Mutating a nanobody against an archaeal MGMT family protein

Target, an MGMT family protein from Archaea: MENLALDLCSNFQRKVLEVVCRIPAGFVSTYACIAKKLSTSPRSIGRALATNPFPIIVPCHRIVKSDGSLGGYQGSAWMKKRLLESEGIKFDENDKILKRFIIGGLK

Starting nanobody (both chains are numbered sequentially): EVQLVESGGGVVQPGGSLRLSCVASRIDVSSYAMAWYRQTPGNQRDWLATINTEDYRGYADSVKGRFTVSRDNAKNTVYLQMNSLRPEDTALYYCRDFWYGYWGQGTLVTVSS

Backbone model:
């Protein structure tokens, strides 16, 4: 019965969650950025985050679409937006996250 | 292998200032978000500041207004300017790159009268 939490994560999912944990409050990254880092698709990243067994510990709400729209979240989209706002994230008039809050390595 | 080398730590009185440096090799500090953390004994490393590739800067509430992160691309160096230092700022200070996630050895800051 030891280490049941380790049995809940595939090796791929662990790699995704480790990268997500590097995103501090007040910033976001994108499915595309993480997908490129791990040589996979943005949809695969979305699936790994949707089944994340550590939603409080790993800040999955800090992953958004490349166009600045929110994408999915294990909670509601309203909850995702509230969490980001509490961390200082700002949205433009089209409900998109302002580009300056986005971090990732592909400039 | 990426290396990050922190320096500039030391002993300072409350209210004083220090500037920490993080010199990078085998990674270009302009290409990735760069961050500062600190760690006290028995605790996890706490995030302090990040500068992203668009030069936007974010800070933890505990240091906002007192600390400033910056970088000098020509020297491949990231800085943390720390002002109005307090005893609770005593810690090992680390820089970290977003992409590879490497840590340096840290530089010790001690704030005491």
């Amino acid at each position: 019965m030891e280490n049941l939490a380790l049995d809940l994560c595939s090796n791929f999912q662990r790699k995704v969650l480790e990268v997500v944990c590097r995103i501090p409050a007040g910033f976001v990254s994108t499915y595309a950025c993480i997908a490129k880092k791990l040589s996979t698709s943005p949809r695969s990243i979305g699936r790994a985050l949707a089944t994340n067994p550590f939603p409080i510990i790993v800040p999955c709400h800090r992953i958004v679409k490349s166009d600045g729209s929110l994408g999915g979240y294990q909670g509601s989209a309203w909850m995702k937006k509230r969490l980001l706002e509490s961390e200082g994230i700002k949205f433009d008039e089209n409900d998109k996250i302002l580009k300056r809050f986005i971090i990732g390595g592909l400039k | 292998e990426v290396q990050l080398v922190e320096s500039g730590g030391g002993v300072v009185q409350p209210g004083g200032s220090l500037r920490l440096s993080c010199v990078a090799s085998r990674i270009d500090v302009s290409s990735y978000a760069m961050a500062w953390y600190r760690q006290t004994p028995g605790n996890q490393r706490d995030w302090l500041a990040t500068i992203n590739t668009e030069d936007y800067r974010g800070y933890a509430d505990s240091v906002k207004g007192r600390f400033t992160v910056s970088r000098d691309n020509a020297k491949n160096t990231v800085y943390l300017q720390m002002n109005s230092l307090r005893p609770e700022d005593t810690a090992l200070y680390y820089c970290r790159d977003f992409w590879y996630g490497y840590w340096g050895q840290g530089t010790l800051v001690t704030v005491s009268s």

All structures and binding effects described here, however plausible, were computed rather than measured.

Trial 1. As a variant of the starting design, E54->V was predicted to be a stronger binder. The CDR2 glutamate had made no lasting contact, whereas valine lightly touched target R100. A small nonpolar group may have suited the hydrocarbon stem of that arginine, although so faint a contact explained little. This variant became the incumbent.

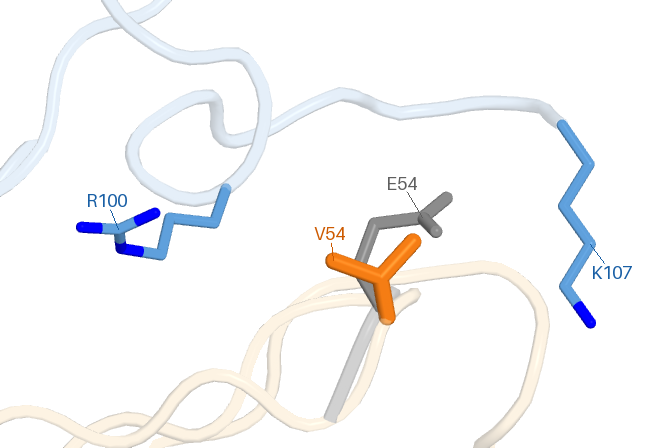
E54->V near target R100 and K107, with the old side chain gray, the new one orange and target residues blue. Only one of the repeated predictions is pictured each time, with dashes for its possible hydrogen bonds; the description keeps to bonds found in a majority of the models.

Trial 2. For G101->D, the prediction was much weaker binding than the incumbent's. This CDR3 glycine had grazed target R22, and with aspartate no reliable binding pose emerged. An acid beside an arginine looks attractive, but in this version of the loop it may have lacked the room or orientation to pair. Glycine was retained.

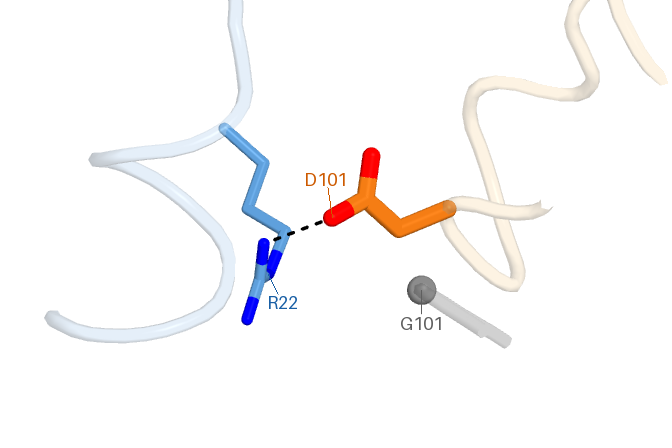
G101->D beside target R22.

Trial 3. S31->D was evaluated and was predicted to bind far more weakly than the incumbent. The CDR1 serine had brushed the target's C-terminal loop, G104 to K107, while the aspartate variant had no dependable pose. Despite the nearby lysine, a charged group may have been hard to accommodate against this glycine-rich stretch.

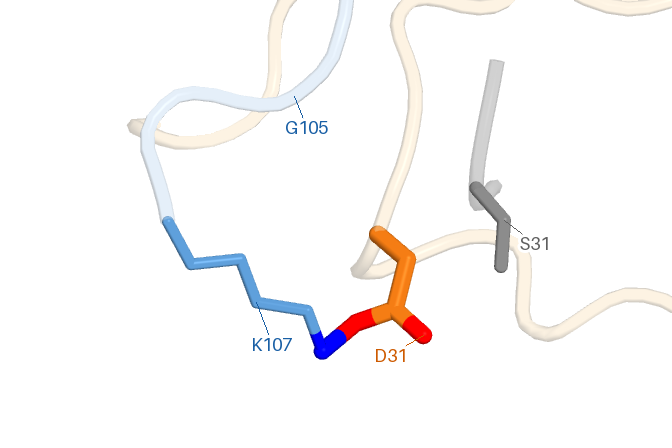
S31->D with target G105 and K107.

Trial 4. Computationally, the binder carrying S30->K + F98->L bound much less favorably than the incumbent, and its position on the target was uncertain. S30 in CDR1 had no regular contact. F98 in CDR3 had packed against target R22, I23, I103 and G104, with a backbone hydrogen bond to R22. Losing that ring was the likelier cause, but this trial could not separate the mutations.

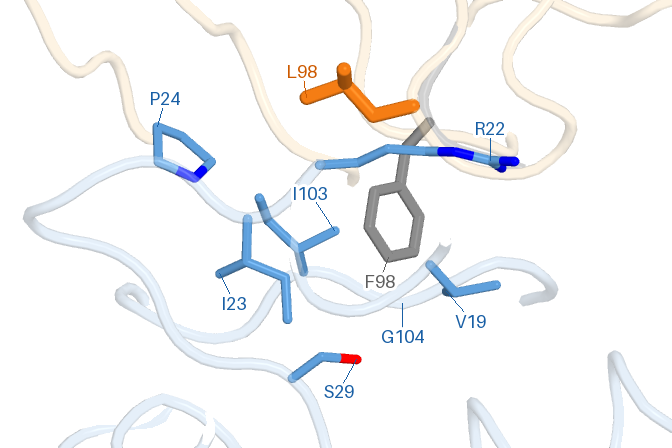
F98->L laid onto the earlier design's pose, among target V19, R22, I23, P24, S29, I103 and G104.

Trial 5. As a variant of the incumbent, Y100->L was predicted to be a far weaker binder. Tyrosine and leucine at this CDR3 position both just reached target R22 and K37, and binder W99 even gained packing against target C33. The contacts did not explain the loss; the tyrosine may have helped to shape its own loop.

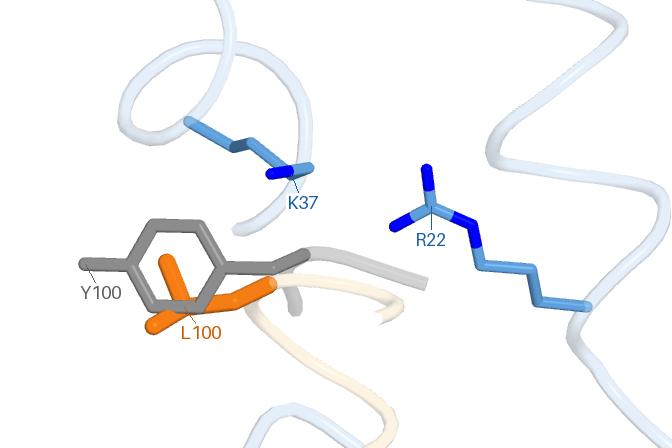
Y100->L near target R22 and K37.

Trial 6. The prediction for A33->Y was a large drop in binding from the incumbent. The methyl group of this CDR1 alanine had rested on target I103, and the tyrosine variant could not be placed with confidence. The chains probably approached too closely here to admit a ring.

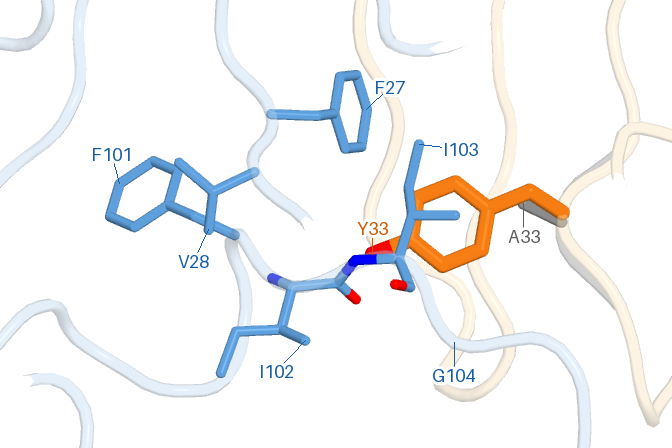
A33->Y laid onto the earlier design's pose, with target F27, V28 and F101 to G104.

Trial 7. On evaluation, R57->F was predicted to bind much more weakly than the incumbent. Both side chains at this CDR2 position made only glancing contact with target F27, so the new ring gained no real aromatic packing. The contacts left the loss unexplained, although a hydrophobic ring may have been ill suited to the edge of the interface.

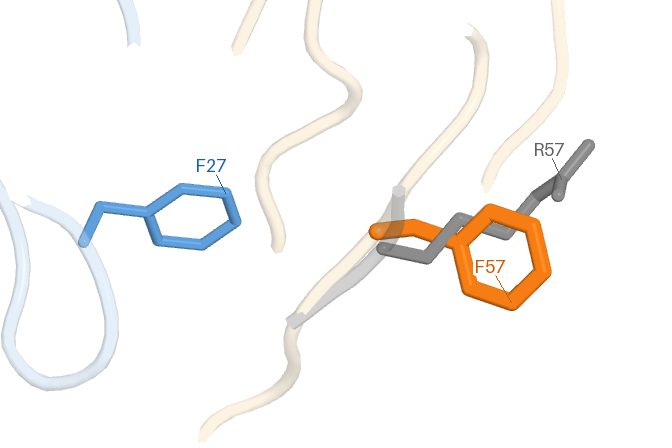
R57->F beside target F27.

Trial 8. Computationally, Y32->P + Y56->R fared far worse than the incumbent and gave no reliable pose. Y32 in CDR1 had lain against target G105 and L106, and Y56 in CDR2 against target F27, R100 and F101. Proline could have distorted CDR1, while arginine brought a positive charge toward target R100. Either or both might have been responsible.

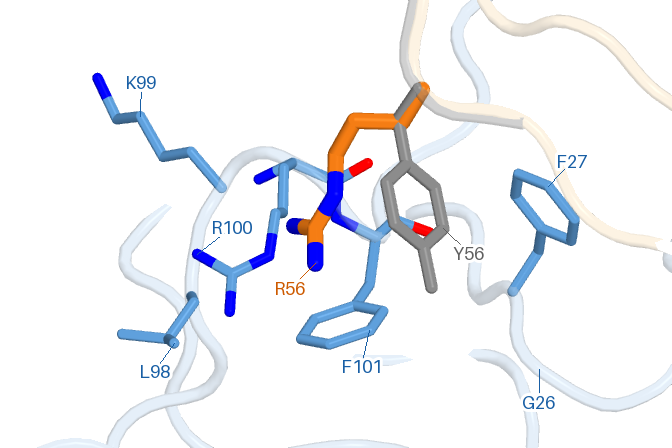
Y56->R laid onto the earlier design's pose, with target G26, F27 and L98 to F101.

Trial 9. As a single mutation of the incumbent, F98->L gave a much weaker predicted binder, again without a dependable pose. It was therefore sufficient for a loss like that in trial 4. Leucine is hydrophobic but smaller than phenylalanine and not flat, and it probably failed to fill the space among target R22, I23, I103 and G104.

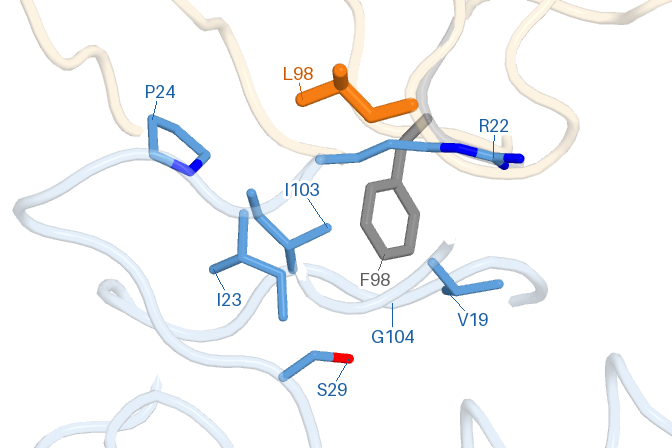
F98->L laid onto the earlier design's pose, surrounded by target V19, R22, I23, P24, S29, I103 and G104.

Trial 10. For Y32->E, predicted binding improved on the incumbent's. The tyrosine's packing against target G105 and L106 disappeared, and glutamate made no persistent contact. Elsewhere, binder T50 gained target P24, while binder W99 gained target V19 and C33 but lost L106 and a backbone hydrogen bond to K37. The benefit may have come from this resettling, or from added negative charge near a surface rich in lysine and arginine. The new incumbent carried V54 and E32.

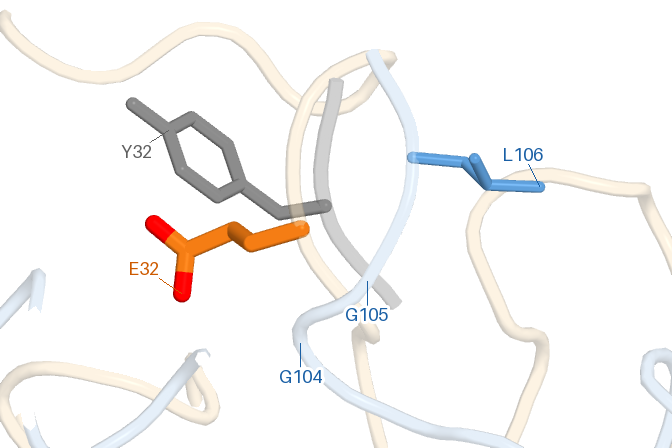
Y32->E near target G104, G105 and L106.

Trial 11. F98->I was evaluated, and its predicted binding fell far below the incumbent's. Phenylalanine had contacted target V19, R22, I23, I103 and G104, whereas isoleucine yielded no trustworthy pose. Together with the leucine result, this suggested that the pocket needed a large, flat side chain and that hydrophobicity alone was insufficient.

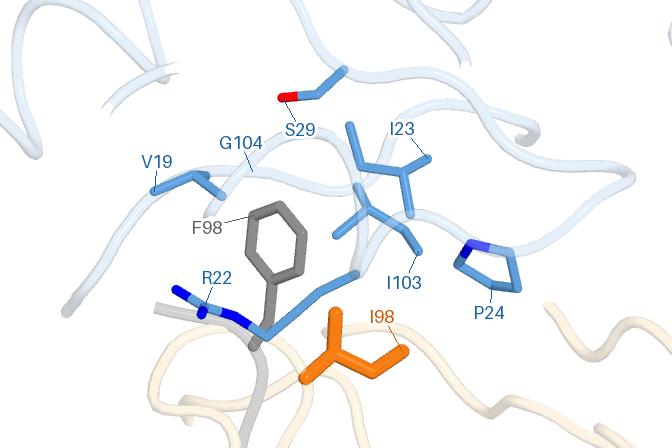
F98->I among target V19, R22, I23, P24, S29, I103 and G104.

Trial 12. Computationally, the binder carrying E32->Y + N52->K bound far less favorably than the incumbent, with no well-defined pose. N52 in CDR2 had packed against target F27 and hydrogen-bonded to the backbone of target R100 and I102. A long, charged lysine could hardly reproduce the geometry of that short amide. Because Y32 had been compatible with a pose earlier, lysine was the main suspect, although it was not tested alone.

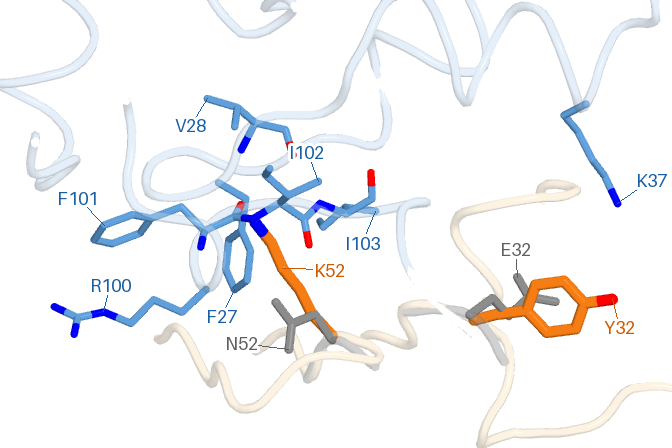
N52->K + E32->Y laid onto the earlier design's pose, with target F27, V28, K37 and R100 to I103.

Trial 13. As a variant of the incumbent, Y56->W + G101->E was predicted to be a much weaker binder, and it could not be reliably positioned. Tryptophan might have crowded the tyrosine's site against target F27, R100 and F101, or glutamate might have fitted poorly where glycine had skimmed target R22. Their separate effects remained unknown.

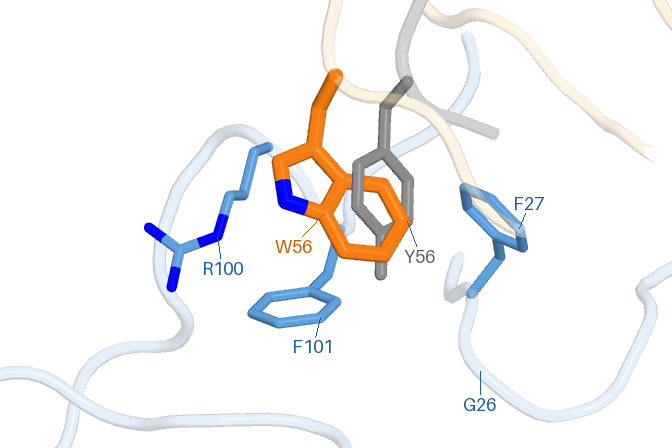
Y56->W with target G26, F27, R100 and F101.

Trial 14. With R57->K, predicted binding was about unchanged from the incumbent's. Lysine kept the arginine's marginal contact with target F27. Set beside the phenylalanine result, this suggested that a flexible, positively charged side chain suited the position, with no particular need for arginine. The incumbent nevertheless stayed, with R57.

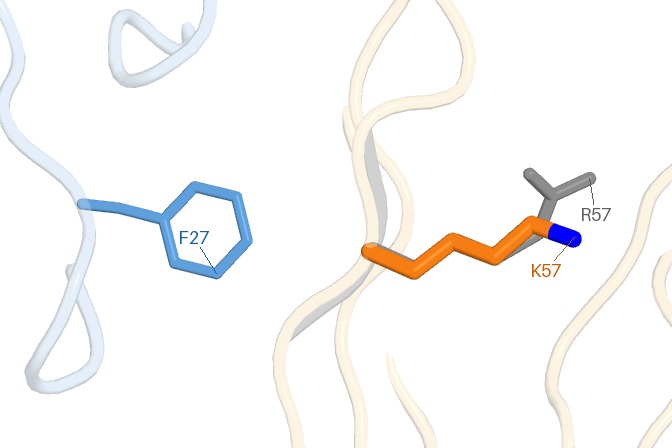
R57->K beside target F27.

Trial 15. When evaluated, Y56->I was predicted to bind far more weakly than the incumbent. The tyrosine had spanned target F27, R100 and F101, and no credible pose was found with isoleucine. A short, branched side chain probably could not replace a ring lying against two phenylalanines and an arginine.

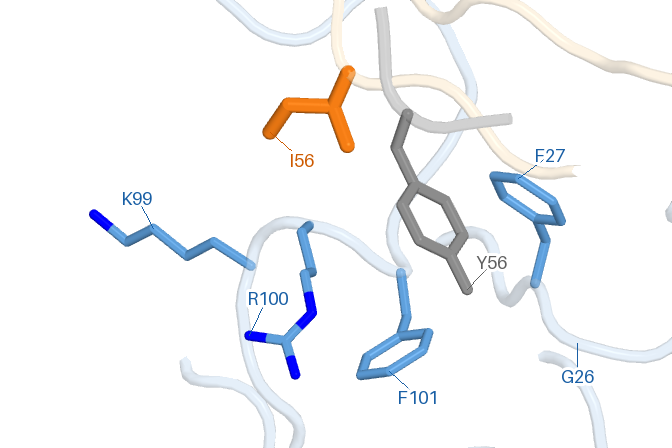
Y56->I with target G26, F27, K99, R100 and F101.

Trial 16. Computationally, Y56->R alone bound much less favorably than the incumbent. Arginine still packed against target F27, R100 and F101, so reaching the same neighbors was not enough. The loss of aromatic packing, perhaps compounded by repulsion from target R100, was a plausible explanation.

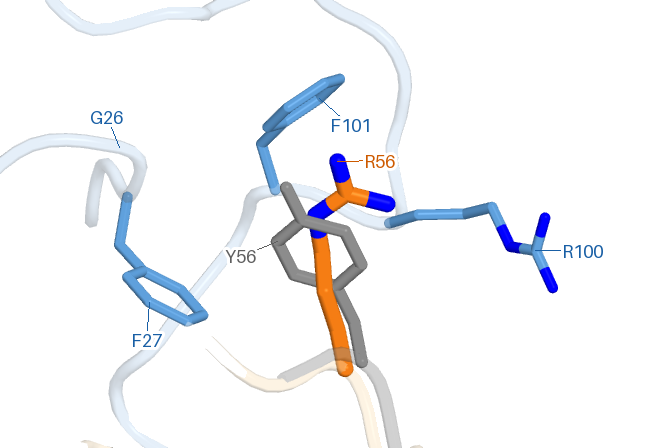
Y56->R with target G26, F27, R100 and F101.

Trial 17. As a variant of the incumbent, F98->W + G101->D was predicted to be a stronger binder. Tryptophan kept the contacts with target V19, R22, I23 and I103 and extended to helical C33 and I34. It retained the backbone hydrogen bond to R22, added another to K37, and hydrogen-bonded to the backbone of G104 in place of packing against it. Aspartate formed a salt bridge with target R22. Binder S31 also gained a backbone hydrogen bond with target K107, and binder E32 and T53 packed against target L106 and K107, respectively. Binder T50 lost target P24, and binder W99 lost its contact with V19 and its hydrogen bond to R22. Since G101->D had fared badly in trial 2, its fit probably depended on W98, E32 or both. Neither mutation could be credited alone, and both entered the incumbent.

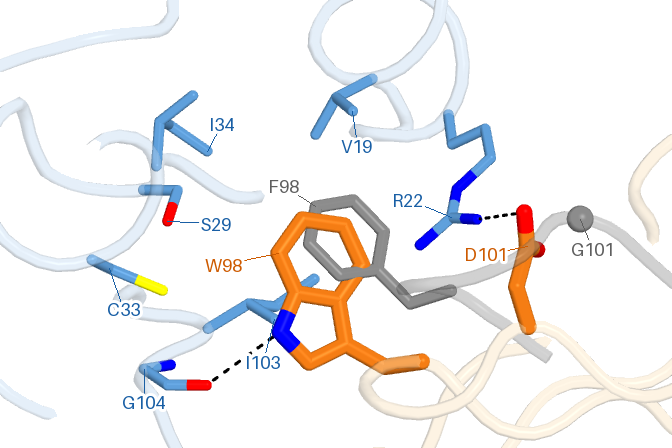
F98->W + G101->D with target V19, R22, S29, C33, I34, I103 and G104.

Trial 18. The prediction for A33->V was far weaker binding than the incumbent's. Alanine had still rested on target I103, and valine left the pose unresolved. As with tyrosine, crowding was the likely reason, and even this modest enlargement appeared to be too much.

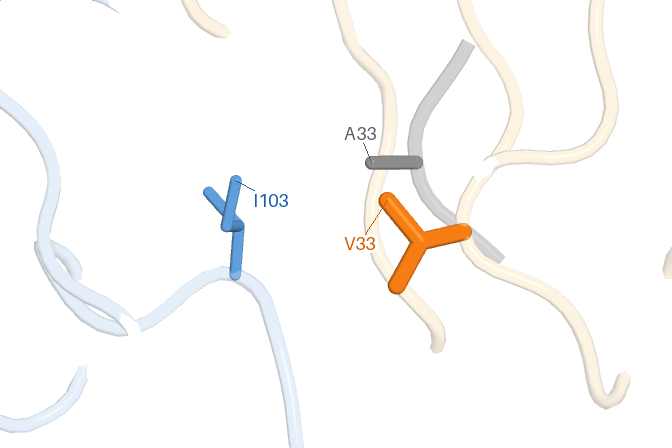
A33->V beside target I103.

Trial 19. Y100->I was evaluated and was predicted to bind much more weakly than the incumbent. The tyrosine had by now come to pack against target L106, whereas isoleucine held no stable contact. Binder S31, E32 and T53 lost their contacts with target L106 and K107, although binder W98 gained packing against target G104 and binder W99 regained its hydrogen bond to R22. The ring may have steadied CDR3, consistent with trial 5, and in this design the target's tail as well.

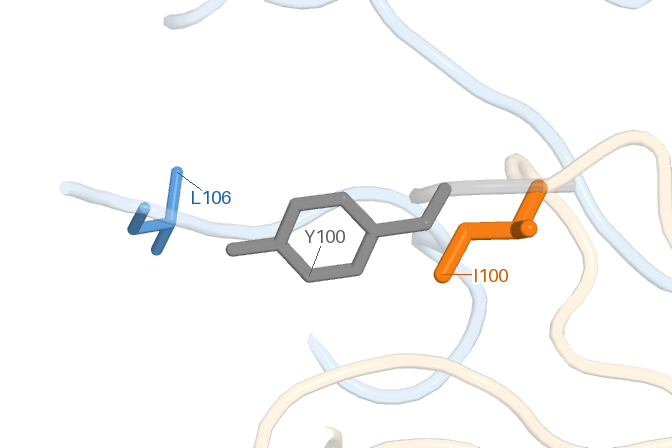
Y100->I near target L106.

The best design overall came from trial 17 and carried Y32->E + E54->V + F98->W + G101->D. It was predicted to bind far more strongly than the starting nanobody, with a confidently modelled interface.

Final nanobody: EVQLVESGGGVVQPGGSLRLSCVASRIDVSSEAMAWYRQTPGNQRDWLATINTVDYRGYADSVKGRFTVSRDNAKNTVYLQMNSLRPEDTALYYCRDWWYDYWGQGTLVTVSS

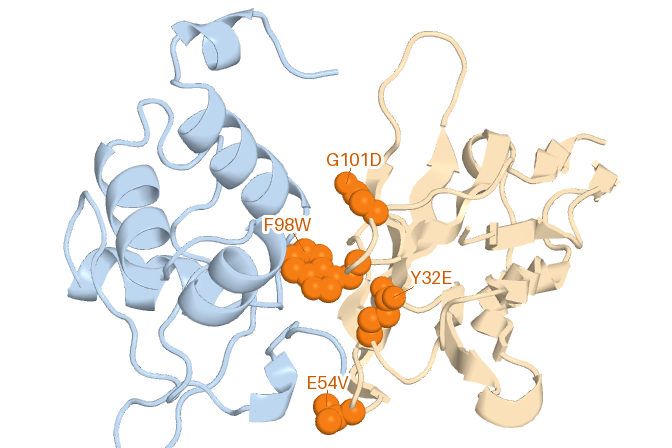
The whole final complex, with the target pale blue, the binder pale orange and the side chains that differ from the start as orange spheres.

Against this target, the predictions favored a large aromatic side chain at binder position 98, filling the pocket formed by target V19, R22, I23, C33, I34 and I103. Tryptophan did best, accompanied by binder D101 pairing with target R22. Beside it, binder W99, which was never varied, covered target K36, K37, G105 and L106, and binder position 100 favored tyrosine. A second patch, around target F27 and R100 to I102, favored the ring of binder Y56 and probably the backbone-binding amide of binder N52. Target I103 called for a side chain as small as alanine at binder position 33. Around the edges, the binder did well with S31, E32, V54 and either arginine or lysine at 57.

The predictions disfavored leucine or isoleucine at binder positions 98 and 100, isoleucine or arginine at 56, added bulk at 33 and phenylalanine at 57. They also argued against adding acids merely because the target presents basic residues: aspartate was unfavorable at binder position 31, and at 101 it appeared in an improved design only alongside W98 and E32.